# Fitting a nanobody to a YlxP-like protein

A histidine sat at the heart of the site, on a strand next to a helix bearing acidic side chains. The target was a YlxP-like protein from Candidatus Bipolaricaulota, and the binder was a nanobody.

Target sequence: MPVGVLQVRLRLPGPRTLKEKRSVVAPVLARARREFNVSAAELDSLDDPKSAVLGFACLSNARRHTDEVLMKLLDTLQGSRDYYIEGHNLSIL

Starting nanobody: QLQLVESGGGLVQAGGSMRLSCAASRNGNLPYMGWHRQAPGKQRELVAKIRDGRTMEADSVKGRFTISRDNTKNTVYLQMNSLKVEDTAVYYCAAPTDYTFFYYWGQGTQVTVSS

Structure prediction before any mutation:
């Protein structure tokens, strides 16, 4: 039963405070949950307003479908100008 | 360790064409490779990416730049046509690893477009 995980590391040039960071990150997580039906969370760099590590998880009965969902999510994240992706890991378990 | 080496940059007149190459040192295909650029005083930005035959080019270069891969040589290309002065930047290729979250980056190649 395939489980997919996408992790991304973000650089956030605009925020100077954690409150400003949340204004950037919270909508990203909410959109991911709503539009891609994934579990989503900020996983690391919680106390750094310039950085975030986000994680997303997807369960499906087909490995190819799980991969496609997470690939499209990554495409969506890479289209934003509010942050810059410094890396990612996409794994199907 | 993965090493990425960019080549093909240089000086070109506006309206001209240029092709960048990125050679990877590791045997076998990397699932994902991307081209990024950084203009003076600006943030590094994604220009184009390729994963398992699927390509995407950023809106700012769509229709002018094309990413492609030669899987037999472990090499990714960026064909740049109709170049503009605004395309002047250091161009970097990047690939993720399985376990660090960070992209591996090449050293960069300068592209300068003169009017």
């Amino acid at each position: 039963m395939p489980v997919g995980v996408l992790q991304v590391r973000l650089r956030l040039p605009g925020p100077r405070t954690l409150k400003e960071k949340r204004s950037v990150v919270a909508p990203v997580l909410a959109r991911a949950r709503r539009e891609f039906n994934v579990s989503a969370a900020e996983l690391d760099s919680l106390d750094d307003p310039k950085s975030a590590v986000l994680g997303f998880a997807c369960l499906s009965n087909a490995r190819r479908h799980t991969d496609e969902v997470l690939m499209k999510l990554l495409d969506t994240l890479q289209g934003s100008r509010d942050y810059y992706i410094e890396g990612h890991n996409l794994s199907i378990l | 360790q993965l090493q990425l080496v960019e080549s093909g940059g240089g000086l070109v007149q506006a309206g001209g064409s240029m092709r960048l190459s990125c050679a990877a040192s590791r045997n076998g295909n990397l699932p994902y490779m991307g081209w990024h650029r950084q203009a003076p005083g600006k943030q590094r930005e994604l220009v184009a990416k390729i994963r398992d035959g699927r390509t995407m080019e950023a809106d700012s270069v769509k229709g002018r730049f094309t990413i492609s891969r030669d899987n037999t040589k472990n090499t990714v290309y960026l064909q740049m046509n109709s170049l503009k002065v605004e395309d002047t930047a250091v161009y970097y290729c990047a690939a993720p690893t399985d376990y660090t979250f960070f992209y591996y980056w090449g050293q960069g190649t300068q592209v300068t477009v003169s009017s």

All structures here were computed, and each verdict reflects a predicted interface score rather than a measured affinity. Numbering is sequential along each chain and follows no antibody scheme.

At the start, the binder's CDR3 lay along the strand carrying that histidine, H88, while CDR2 faced the target's helix. Each step made one or more swaps in the parent, the best design so far.

## Step 1: Position 98

The swap was D to L at position 98 in CDR3, where the aspartate grazed the target's N89. It was predicted to be neutral, and the parent stayed. The variant could not be placed reliably, so its contacts offered no explanation.

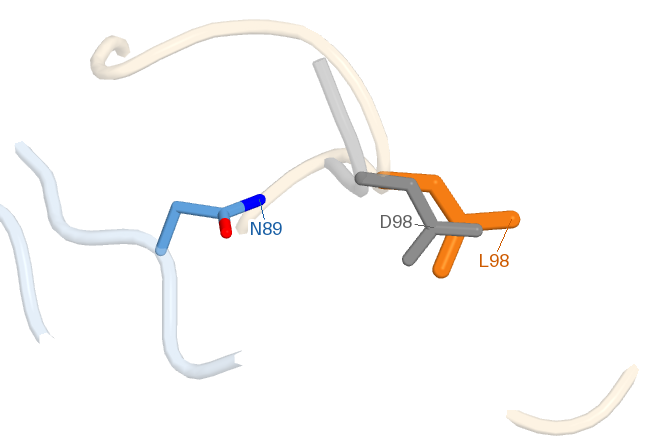
D to L at position 98 beside target N89, with the old side chain gray, the new one orange and target residues blue. Here and below, any dashes link polar atoms that lie close in one sampled model; the text follows the consensus of the predictions, so the two can differ.

## Step 2: Positions 96 and 103

CDR3 received P to D at position 96 and Y to I at position 103. P96 had rested against target H88. Y103 had covered the target's strand from I85 to H88, hydrogen bonding to H88 and pairing backbones with E86.

The variant scored below the parent, and its placement was uncertain. Losing the broad tyrosine ring may have hurt, though the new charge could also have contributed.

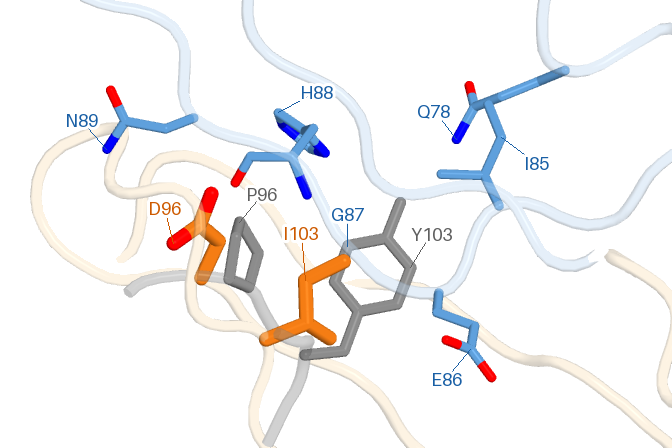
Y to I at position 103 and P to D at position 96, overlaid on the parent's pose near target Q78 and I85 through N89.

## Step 3: Positions 54 and 101

This step combined R to F at position 54 in CDR2 with F to Y at position 101 in CDR3. R54 had formed a salt bridge with target D75, while F101 lay against target Q7 and N89 and paired backbones with H88.

The predicted effect was neutral, so neither swap was kept. F54 found no lasting partner, and Y101 met target Q7, R9 and V53. The salt bridge seemed dispensable, unless the tyrosine offset its loss.

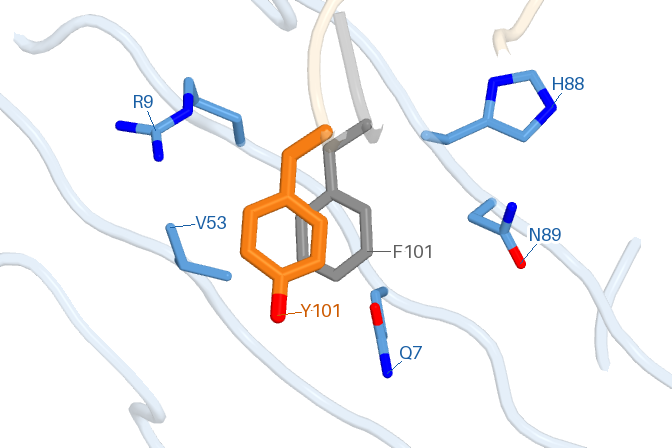
F to Y at position 101, with target Q7, R9, V53, H88 and N89.

## Step 4: Position 101

A lone swap, F to T at position 101, removed the ring that touched target Q7 and N89. It was predicted to be deleterious. No dependable pose emerged, but threonine was plausibly too small and polar to cover this patch.

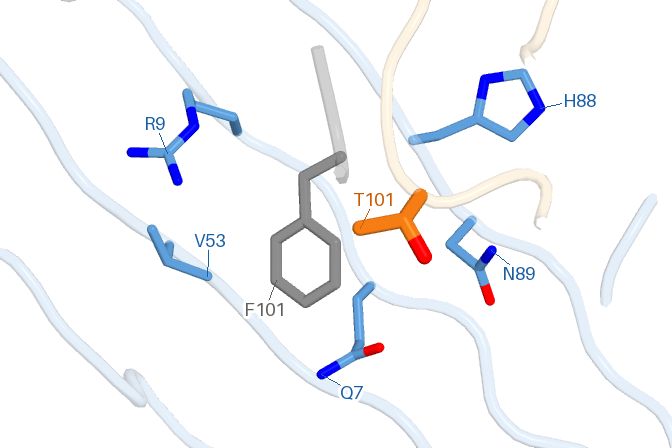
F to T at position 101, overlaid on the parent's pose near target Q7, R9, V53, H88 and N89.

## Step 5: Position 32

In CDR1, Y to V at position 32 replaced a tyrosine that leaned on target H88 and hydrogen bonded to Q78. The predicted effect was negative. The variant's position was unresolved, though a short valine without a hydroxyl probably could not have served either role.

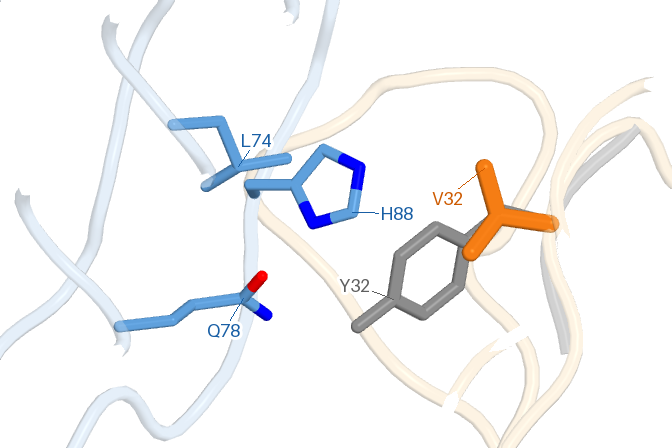
Y to V at position 32, overlaid on the parent's pose near target L74, Q78 and H88.

## Step 6: Positions 51 and 103

R to W at position 51 came with Y to T at position 103. In CDR2, R51 had bridged to target D67 and touched M71, while Y103 had spanned target I85 to H88.

The pair scored below the parent and gave no trustworthy pose. Contacts with both helix and strand were at stake, so neither swap could be blamed alone.

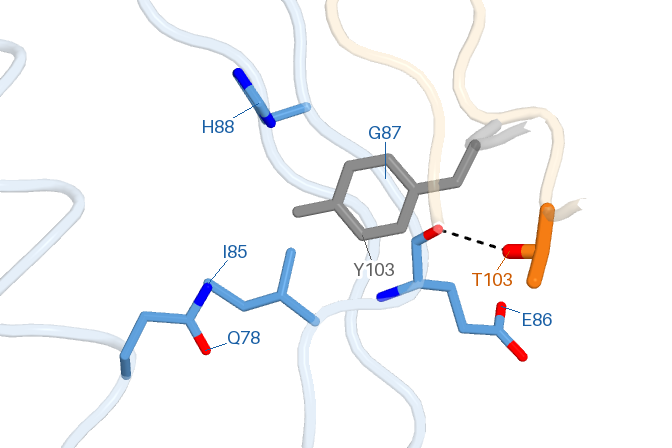
Y to T at position 103, with target Q78 and I85 through H88.

## Step 7: Positions 52 and 99

The swaps were D to R at position 52 in CDR2 and Y to G at position 99 in CDR3. Neither old residue had touched the target consistently.

Together they were predicted to be beneficial, and the variant became the parent. R52 brushed target D67 and G99 brushed target N89, while F101 lost its backbone bond to target H88. Such faint contacts explained little. Reversing a negative charge near the acidic helix may have helped, as may glycine's flexibility.

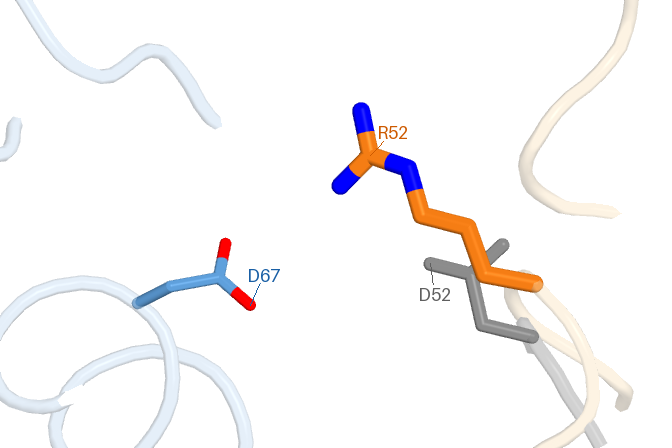
D to R at position 52, with target D67.

## Step 8: Position 101

F to T at position 101 was tried in the new parent, where the ring still met target Q7 and N89. The variant scored far below that parent and could not be positioned with confidence. This reinforced the inference that the position needed more nonpolar bulk than threonine offered.

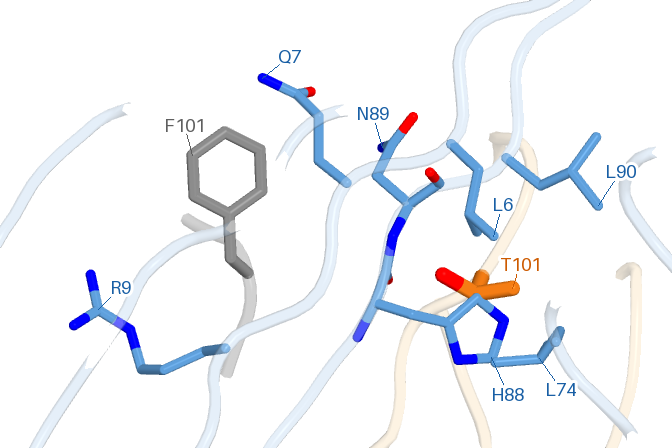
F to T at position 101, overlaid on the parent's pose near target residues including Q7, R9, H88 and N89.

## Step 9: Position 101

F to I at position 101 replaced the same ring beside target Q7 and N89. The predicted effect was positive, and the swap was carried forward.

I101 nestled against target Q7, R9 and V53, and the binder's R52 gained a salt bridge with target D67. Isoleucine branches like threonine but is larger and has no hydroxyl. With phenylalanine and tyrosine also tolerated, sufficient hydrophobic surface seemed to matter more than a ring.

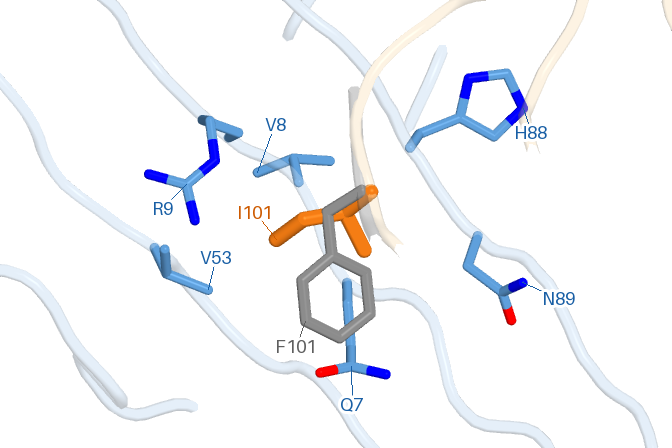
F to I at position 101, with target Q7, V8, R9, V53, H88 and N89.

## Step 10: Positions 49, 51, 100 and 103

CDR2 took K to Y at position 49 and R to I at position 51, while CDR3 took T to L at position 100 and Y to F at position 103. On the target, the lysine had engaged D75 and Q78, and the arginine D67 and M71. The threonine had skimmed N89, and the tyrosine had lined the strand and hydrogen bonded to H88.

The combination was predicted to be strongly deleterious, with no reliable placement. Removing salt bridges and the tyrosine hydroxyl together was a likely cause, but the individual costs were unknown.

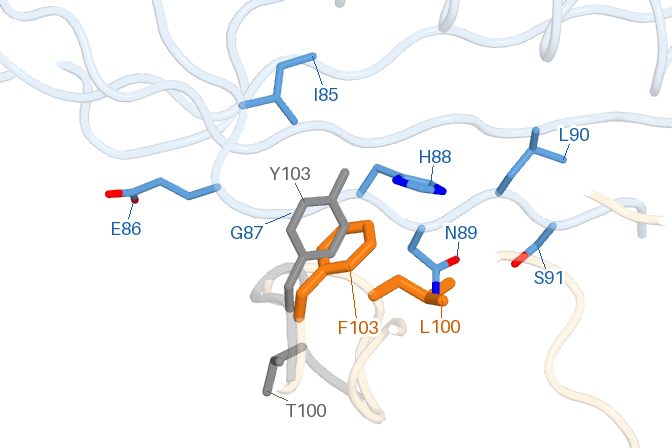
Y to F at position 103 and T to L at position 100, overlaid on the parent's pose along target I85 through S91.

## Step 11: Position 102

In CDR3, F to D at position 102 exchanged a ring that rested on target R9. The variant scored far above the parent and replaced it.

D102 kept that contact and added a salt bridge to R9, suggesting that the arginine favored an opposite charge over an aromatic face. Elsewhere, the binder's framework H36 reached target Y84, and I101 traded target V53 for V8.

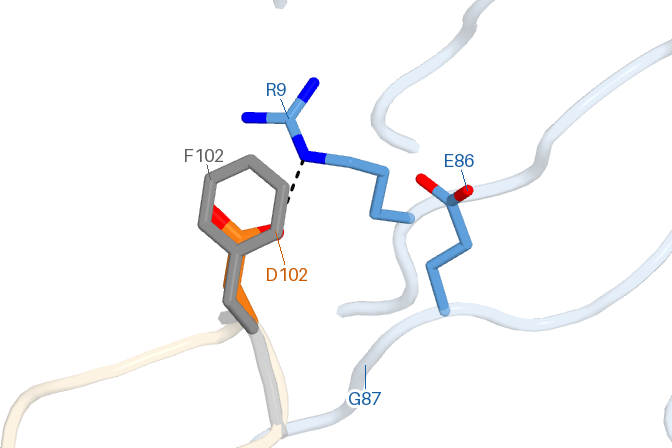
F to D at position 102, with target R9, E86 and G87.

## Step 12: Positions 54, 96, 97 and 100

The swaps were R to Y at position 54, P to G at position 96, T to V at position 97 and T to E at position 100. In this parent, R54 only grazed target E68, and P96 lay against target H88. T97 skimmed target N89, to which T100 made a backbone hydrogen bond.

The set was predicted to be beneficial and was kept. Y54 settled on target M71 and D75, hydrogen bonding to the latter. G96 had no stable contact, while V97 and E100 touched the strand only lightly. The binder's G99 gained a backbone bond to target N89, but Y32 lost its bond to target Q78, and H36 left target Y84. Tyrosine's fit on the helix was a plausible reason, although no variant isolated it.

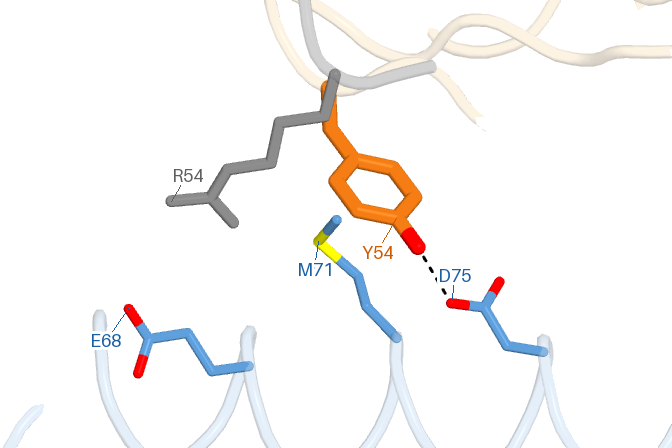
R to Y at position 54, with target E68, M71 and D75.

## Step 13: Position 51

R to L at position 51 removed an arginine that bridged to target D67 and lay against M71 and L90. The predicted effect was neutral, leaving the parent in place.

L51 retained only target M71. The binder's Q43 and Y103 gained hydrogen bonds to the target's Y83 backbone and Q78, respectively, while K49 stopped pressing against Q78. Those bonds may have compensated, or the binder's R52 may have sufficed for D67.

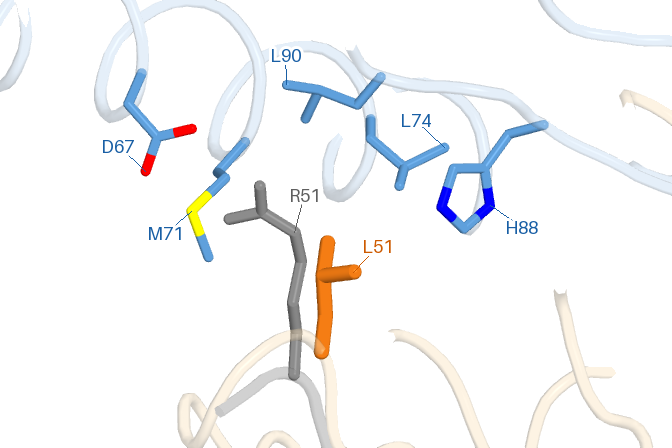
R to L at position 51, with target D67, M71, L74, H88 and L90.

## Step 14: Position 102

D to G at position 102 deleted the side chain paired with target R9. This variant scored below the parent. G102 made only glancing contact with target E86 and G87, supporting the idea that the salt bridge mattered.

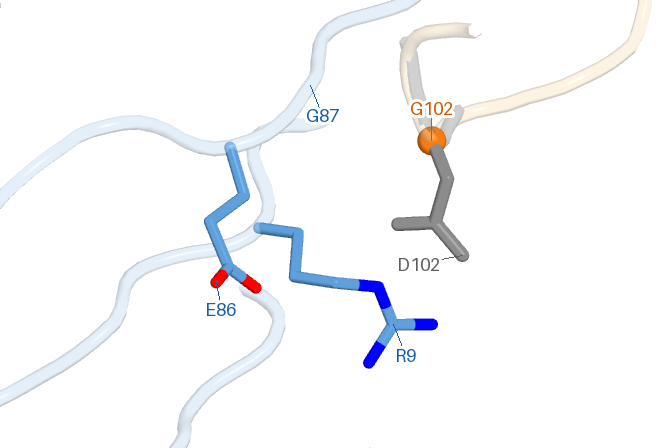
D to G at position 102, with target R9, E86 and G87.

## Step 15: Position 98

D to A at position 98 trimmed the aspartate that brushed target N89. The swap was predicted to be neutral and was not retained. A98 touched N89 just as lightly, and the binder's H36 regained target Y84. With leucine also neutral earlier, this side chain appeared to contribute little.

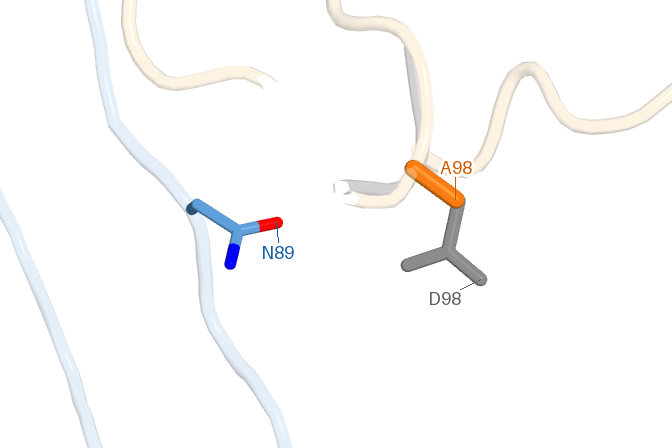
D to A at position 98, with target N89.

## Step 16: Positions 51, 52, 98 and 100

R to L at position 51 and R to Y at position 52 accompanied D to E at position 98 and E to S at position 100. Both arginines had bridged to target D67, with R51 also meeting M71 and L90. D98 had grazed target N89, and E100 both H88 and N89.

The predicted effect was negative. L51 kept target M71, Y52 scarcely reached target L90, and E98 still skimmed target N89. S100 made a backbone bond to N89, and the binder's Q43 and Y103 added the bonds seen in step 13. Since leucine at 51 alone had been neutral, leaving D67 without either arginine was a likely, though unproven, cause.

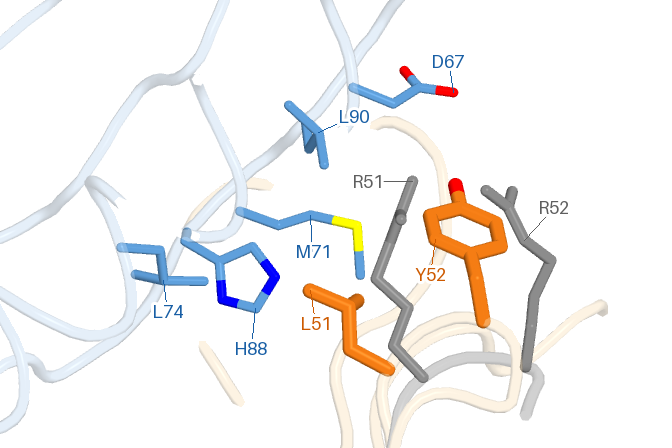
R to L at position 51 and R to Y at position 52, with target D67, M71, L74, H88 and L90.

## What the predictions favored

The best design came from step 12 and included the swaps from steps 7, 9 and 11. It scored far above the start, with a confidently predicted interface.

Final nanobody: QLQLVESGGGLVQAGGSMRLSCAASRNGNLPYMGWHRQAPGKQRELVAKIRRGYTMEADSVKGRFTISRDNTKNTVYLQMNSLKVEDTAVYYCAAGVDGEIDYYWGQGTQVTVSS

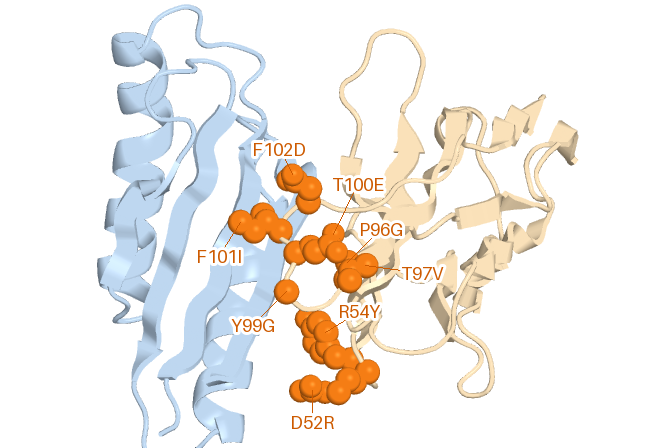
The final complex, with the target pale blue, the binder pale orange and side chains that differ from the start as orange spheres.

Against the target's strands, the predictions favored an acidic binder residue at 102 to pair with target R9 and a substantial hydrophobic one at 101, with isoleucine the best tried. They also favored keeping the binder's Y32 and Y103 around target H88, although Y103 was only ever changed alongside other residues.

Against the helix, the favored binder offered K49 to target D75 and Q78, Y54 to target M71 and D75, and arginine at 52, with or without another at 51, to target D67. These preferences rested mostly on combined swaps, while binder position 98 appeared tolerant. The changes to avoid were threonine at 101, valine at 32, glycine at 102, and combinations that replaced Y103 or stripped several positive charges from CDR2.